Designing a minibinder for a heme NO-binding domain

The target is a bacterial heme NO-binding domain-containing protein. Its site is largely hydrophobic, formed by several helices and nearby loops, with some polar and charged residues. The binder is a 66-residue minibinder that meets it with two helices.

Target sequence: MYGMINKFISTTVINRYGQSAWDEIKTSLGDYESTFLEVQPYSDEVTFGIVGASVEHLNVDLAVFLRQMGEDWVKETSQGSYKEMYSLVSGGAFEFISNLNNMHQVISAQLEELVPPSFLCEKNDDGSITIHYHSSRDGLEPFVEGLLMGVCEHFNQPATVSTVKLRDENNPFSTFRIDFK

Starting binder: QSAAEEMMEEAERAQKKFMKKIEEEMKKNKKNKKEFKKLLYFLRFYFPLLKILAYLDEIIRRFKNQ

In silico complex, binder last:
């Protein structure tokens, strides 16, 4: 896997648990490399080892770790290279999520192997948002919850994000709900 | 080559193709510069998101098979 995923994992651990936690995780794997390069290829074993050691050392479930990653991905991208993109959204979290769904519609006809997810969102009468999440991939819902939480946080819209319905064998759709405080 | 690496290569080809199409449309129609700029910036963001999702999917599958 390219180092972008390894760097993202390490950044999540450092931001949430500190540099010493990350150093201990790396030491437990026998890895003393200080930096992952985003475009450099690394073995899949490096990536799986980091994730496994992280969830074990931090004593968290993979779902909790994925949620943290989703939230932190928005924090990192909104403060870094994609800051201007976030600034173009004036309608807050609802507009941002609607734009993600629009990207699915724009590009899905051009992709064969990389099937993009959809985020069909509806504003409810009470001001909450319902998101119908469709993906060919199973198990990403915790990361998506984190991502949605990060989006709400970026736009200064304090909220809770919950999974109302999880996908199953018969229904490839998960439903999230955003409740604003 | 892993399935995630094949998806990465597809994502890179698709990104280049879409960016080129949008740049060509901007040359033809300068009235909608703000809307094209917004579209370009979302595509720049969206493709890295697709790459992360593909890597996480491969990680999750491995954890399920243990």
């Amino acid at each position: 896997m390219y180092g972008m995923i390894n760097k993202f994992i390490s950044t999540t651990v450092i931001n949430r648990y500190g540099q010493s936690a990350w150093d201990e995780i790396k030491t437990s794997l026998g890895d003393y490399e200080s930096t992952f390069l985003e475009v450099q290829p690394y073995s899949d074993e490096v990536t799986f080892g980091i994730v496994g050691a992280s969830v074990e050392h931090l004593n968290v479930d993979l779902a909790v770790f994925l949620r943290q990653m989703g939230e932190d991905w928005v924090k990192e991208t909104s403060q870094g290279s994609y800051k201007e993109m976030y600034s173009l959204v004036s309608g807050g979290a609802f507009e941002f999520i609607s734009n993600l769904n629009n990207m699915h519609q724009v590009i899905s006809a051009q992709l064969e192997e990389l099937v993009p997810p959809s985020f069909l969102c509806e504003k409810n009468d009470d001001g909450s948002i319902t998101i119908h999440y469709h993906s060919s991939r199973d198990g990403l819902e915790p990361f998506v919850e984190g991502l949605l939480m990060g989006v709400c946080e970026h736009f200064n819209q304090p909220a809770t994000v919950s999974t109302v319905k999880l996908r199953d064998e018969n229904n490839p759709f998960s439903t999230f709900r955003i409740d604003f405080k | 080559q892993s399935a995630a690496e094949e998806m990465m290569e597809e994502a890179e080809r698709a990104q280049k193709k879409f960016m080129k199409k949008i740049e060509e449309e901007m040359k033809k129609n300068k009235k909608n510069k703000k809307e094209f700029k917004k579209l370009l910036y979302f595509l720049r963001f969206y493709f890295p998101l697709l790459k992360i999702l593909a890597y996480l999917d491969e990680i999750i599958r491995r954890f399920k098979n243990q």

All structures and changes in binding described here are computed, not measured. Each candidate is made from the best design so far and compared with it.

The first candidate carries Y46D, in the binder's second helix, and is predicted to show weaker binding than the starting design. The tyrosine lies against target M103, I107 and P116. Aspartate gains a hydrogen bond to target H104 but loses P116. That bond probably cannot pay for removing a ring and placing a charge among nonpolar groups.

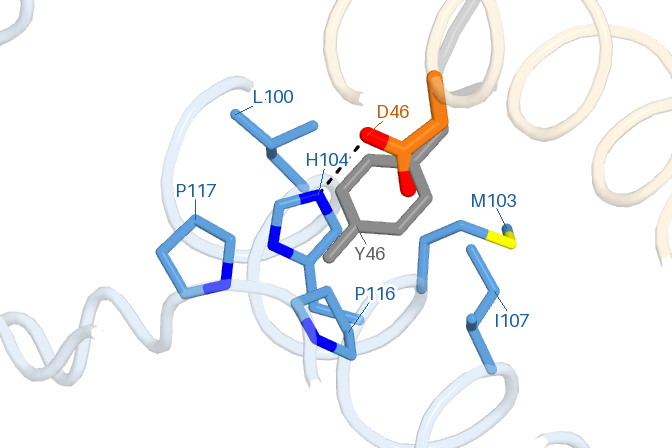
Y46D near target M103, H104, I107 and P116, with the old side chain gray, the new one orange and target residues blue. Here and below, any dashes link polar atoms that lie close in one sampled model; the text follows the consensus of the predictions, so the two can differ.

According to the prediction, F42W, also in the second helix, makes the binder better at holding the target. Both rings touch target M85, F96, N99 and M103, while tryptophan trades V89 for L100. The larger indole plausibly fills this mostly nonpolar space more completely. F42W is carried forward.

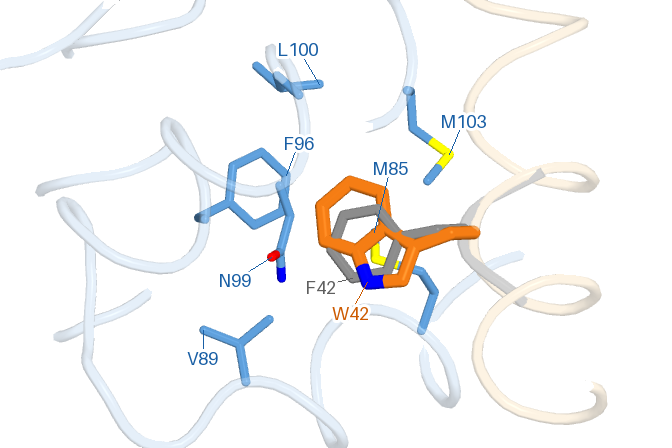
F42W among target M85, V89, F96, N99, L100 and M103.

Together, F18L and F45V render the binder far less sticky toward the target in the model. In the first helix, leucine 18 keeps target Q110 but loses V106, I107 and L111. In the second, valine 45 keeps target Y82 and M85 and gains W73, but loses T77, Y86 and F96. Lost aromatic packing is the likely cause, though the cost cannot be divided between the two substitutions.

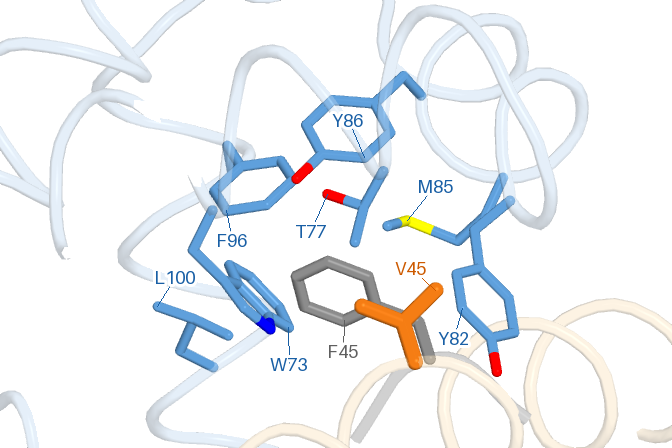
F45V with target W73, T77, Y82, M85, Y86 and F96.

With I52E, the predicted affinity falls sharply. The isoleucine, midway along the second helix, sits among target M4, I5, F8, W73 and F143. Glutamate hydrogen bonds to the backbone of target G3, M4 and I5 but leaves F8 and F143. Stripping water from a carboxylate is costly, and these bonds apparently fail to compensate.

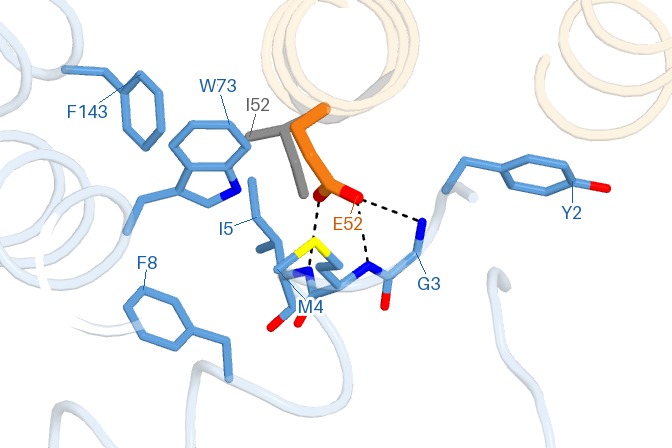
I52E near target G3, M4, I5, F8, W73 and F143.

Under E12D and I59V, the interface is expected to become stronger. Binder position 12, in the first helix, goes from grazing target Y2 to having no lasting contact. Near the end of the second helix, valine 59 keeps target V51 and exchanges M1 and T47 for F48. The shorter side chain may seat better there, but neither substitution is tested alone. Both join F42W in the best design so far.

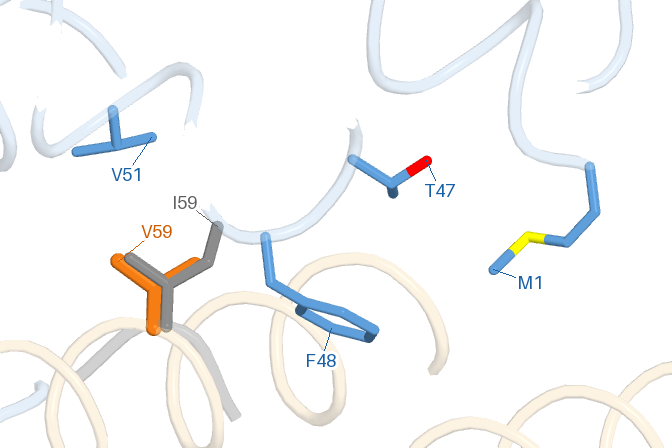
I59V beside target M1, T47, F48 and V51.

The R62Y candidate is predicted to bind on par with the best design so far. Near the binder's C-terminus, arginine and tyrosine both rest on target F48. Either flat group can lie against a ring, which may explain the tie. R62 stays.

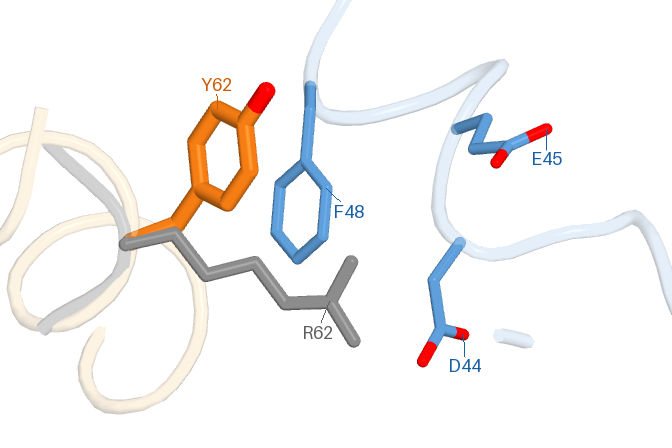
R62Y near target D44, E45 and F48.

The prediction is that Y46F makes the binder worse at holding the target. Phenylalanine touches the same target residues as tyrosine: L100, M103, I107 and P116. The hydroxyl seems to matter, but the contacts at this position do not show why. Farther away, binder E10 loses hydrogen bonds to the backbone of target E112 and E113.

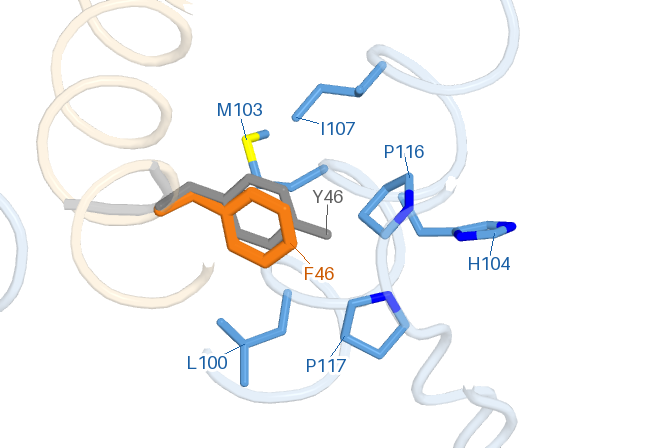
Y46F among target L100, M103, H104, I107 and P116.

Combining L50F and L53F, both in the second helix, leaves the modelled binder less sticky. Phenylalanine 50 adds target L111 and P117 to L114 and P116. Phenylalanine 53 keeps target P117, L140 and F143 and reaches F119, Y133, V144 and L147. Meanwhile, binder E10 loses its backbone hydrogen bonds with target E112, E113 and L114. The added bulk may shift the fit, so touching more residues need not help.

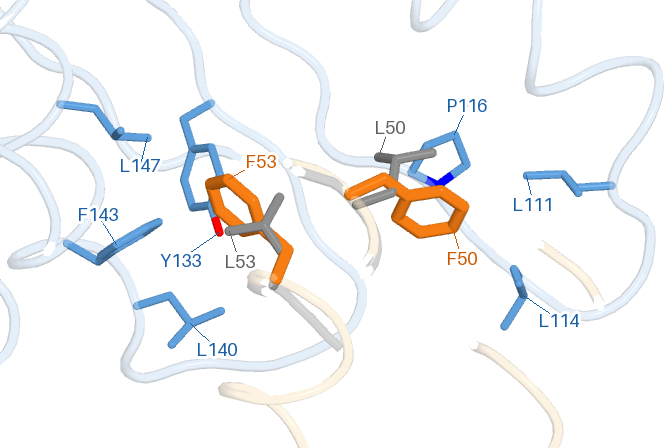
L50F and L53F with target L111, L114, P116, Y133, L140, F143 and L147.

With Y46F and R62Y together, the computed affinity falls. Binder position 46 keeps its packing partners, and position 62 still lies on target F48. Since Y46F alone is unfavorable and R62Y alone is about neutral, the loss probably comes from position 46.

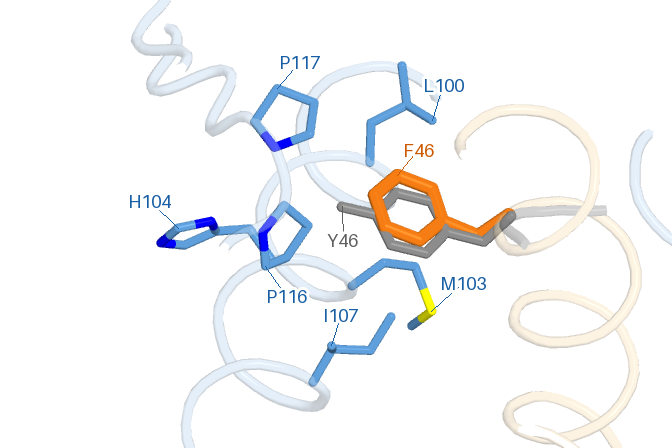
Y46F near target L100, M103, I107 and P116.

Under E5D and M7I, both early in the first helix, the interface is predicted to become neither stronger nor weaker. Aspartate 5 fits more closely against target M1 and Y2 but, like glutamate, puts a negative charge near target D44. Isoleucine 7 keeps target L114 and loses E113. These changes may be minor or may cancel, and neither is kept.

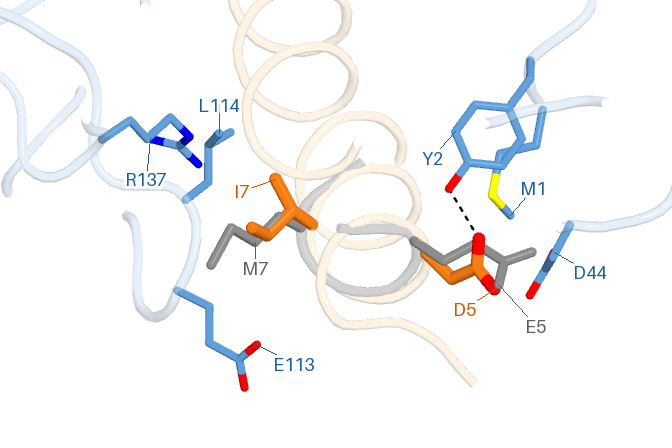
E5D and M7I with target M1, Y2, D44, E113 and L114.

The candidate with L50F and Y55F is expected to show weaker binding than the best design so far. Phenylalanine 50 again gains target P117. Farther along the second helix, phenylalanine 55 preserves the packing with target I5, I9, T47, F48 and V51, but lacks the hydroxyl that bonds to the T47 backbone. That lost bond, the bulk at 50, or both could be responsible.

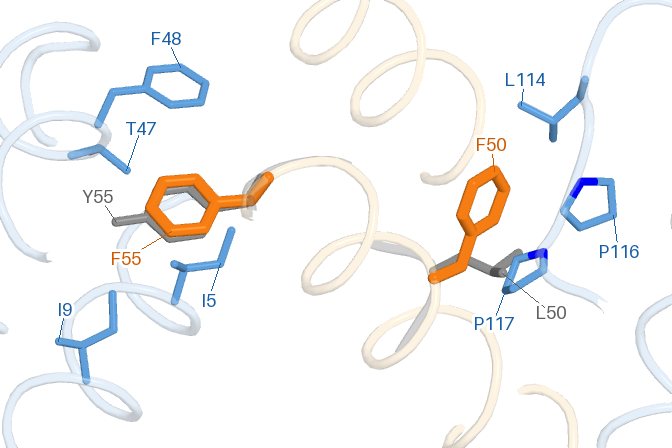
L50F and Y55F with target I5, I9, T47, F48, L114, P116 and P117.

According to the prediction, A4F makes the binder no better or worse at holding the target. Near the binder's N-terminus, alanine touches target F48, and phenylalanine adds Y2. This position may be too peripheral for a ring to contribute much, and alanine stays.

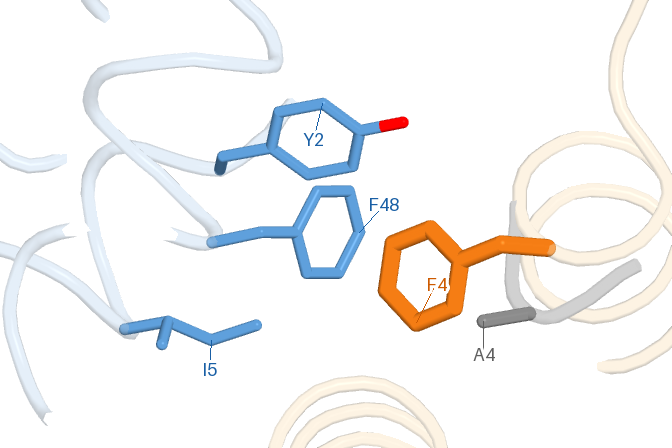
A4F beside target Y2, I5 and F48.

In the model, E5Q with I52M renders the binder no more or less sticky. Glutamine 5 replaces the like-charge pairing with target D44 by a hydrogen bond, though it loses the bond to Y2. Methionine 52 keeps target I5, F8 and F143 and adds W73. A flexible nonpolar chain seems tolerable here, unless the two effects offset each other. Neither substitution is retained.

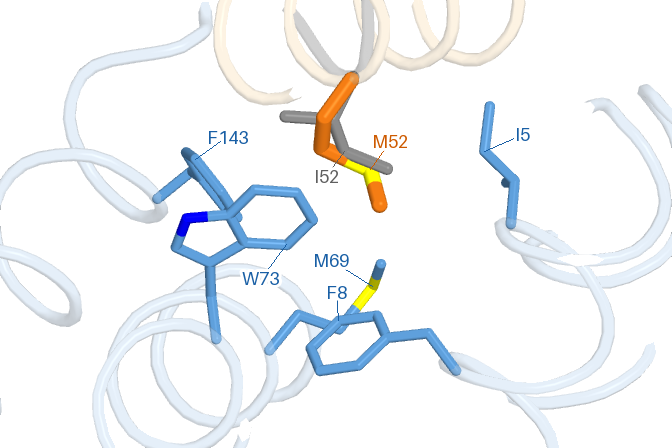
I52M among target I5, F8, M69, W73 and F143.

With L56V, the predicted affinity drops. This second-helix leucine spans target L66, M69, L140 and F143, whereas valine reaches only L140 and F143. The shorter chain probably leaves a gap, and valine is also less suited to a helix.

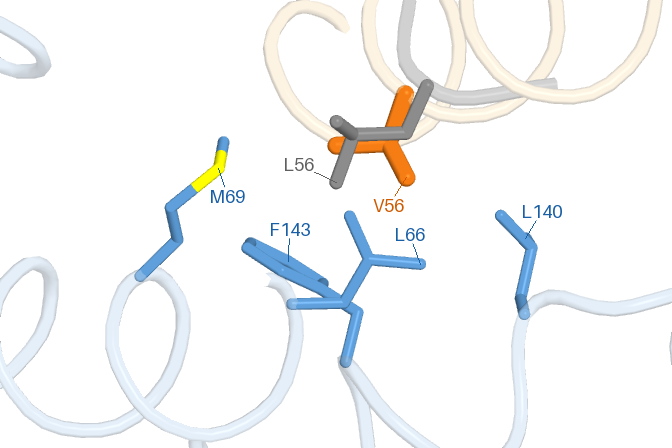
L56V with target L66, M69, L140 and F143.

Under F45M and I52L, the interface is expected to weaken. Methionine 45 holds target Y82 and M85 but loses T77, Y86 and F96, just as valine does. Leucine 52 keeps the isoleucine's partners and adds target W73. The missing ring is the likelier cause, although the pair does not isolate it.

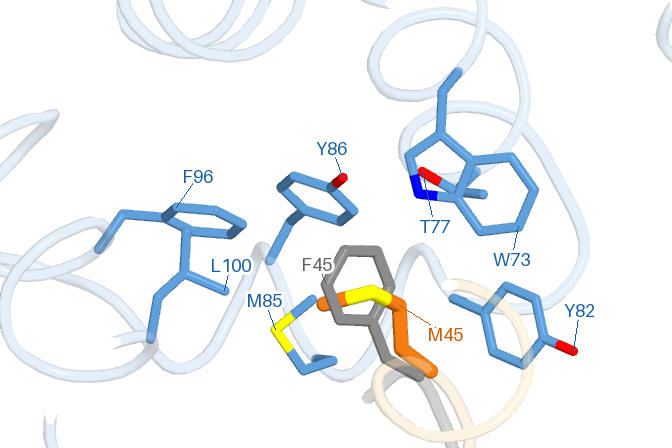
F45M near target T77, Y82, M85, Y86 and F96.

The best design overall carries E12D, F42W and I59V. It is predicted to bind better than the starting design, and its interface is modelled with confidence.

Final binder: QSAAEEMMEEADRAQKKFMKKIEEEMKKNKKNKKEFKKLLYWLRFYFPLLKILAYLDEVIRRFKNQ

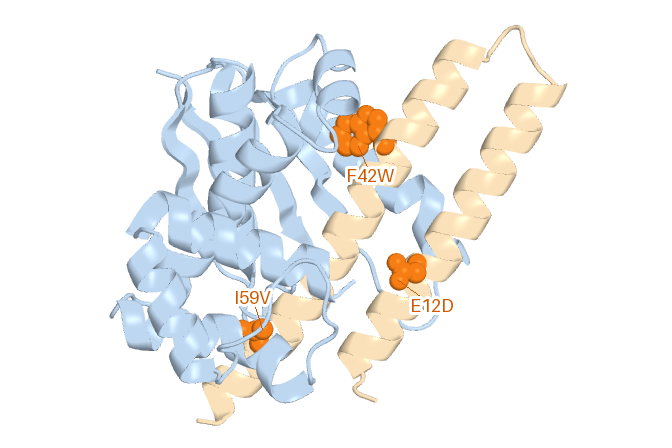
The final complex, with the target pale blue, the binder pale orange and side chains that differ from the start as orange spheres.

For this target, the predictions favor a long hydrophobic face on the binder's second helix. Position 42 does better with tryptophan, against target M85, F96, L100 and M103. Position 46 prefers tyrosine to aspartate or phenylalanine. Position 52 needs a nonpolar chain beside target F8 and F143, and position 56 needs leucine's reach toward target L66 and M69.

Evidence from paired substitutions is less certain. It favors phenylalanine at binder positions 18 and 45, leucine at 50 and 53, tyrosine at 55, and valine at 59 together with aspartate at 12. Binder positions 4, 5, 7 and 62 appear more forgiving. The predictions argue against putting acids into the hydrophobic face, shrinking its aromatic side chains, or enlarging its leucines merely to touch more of the target.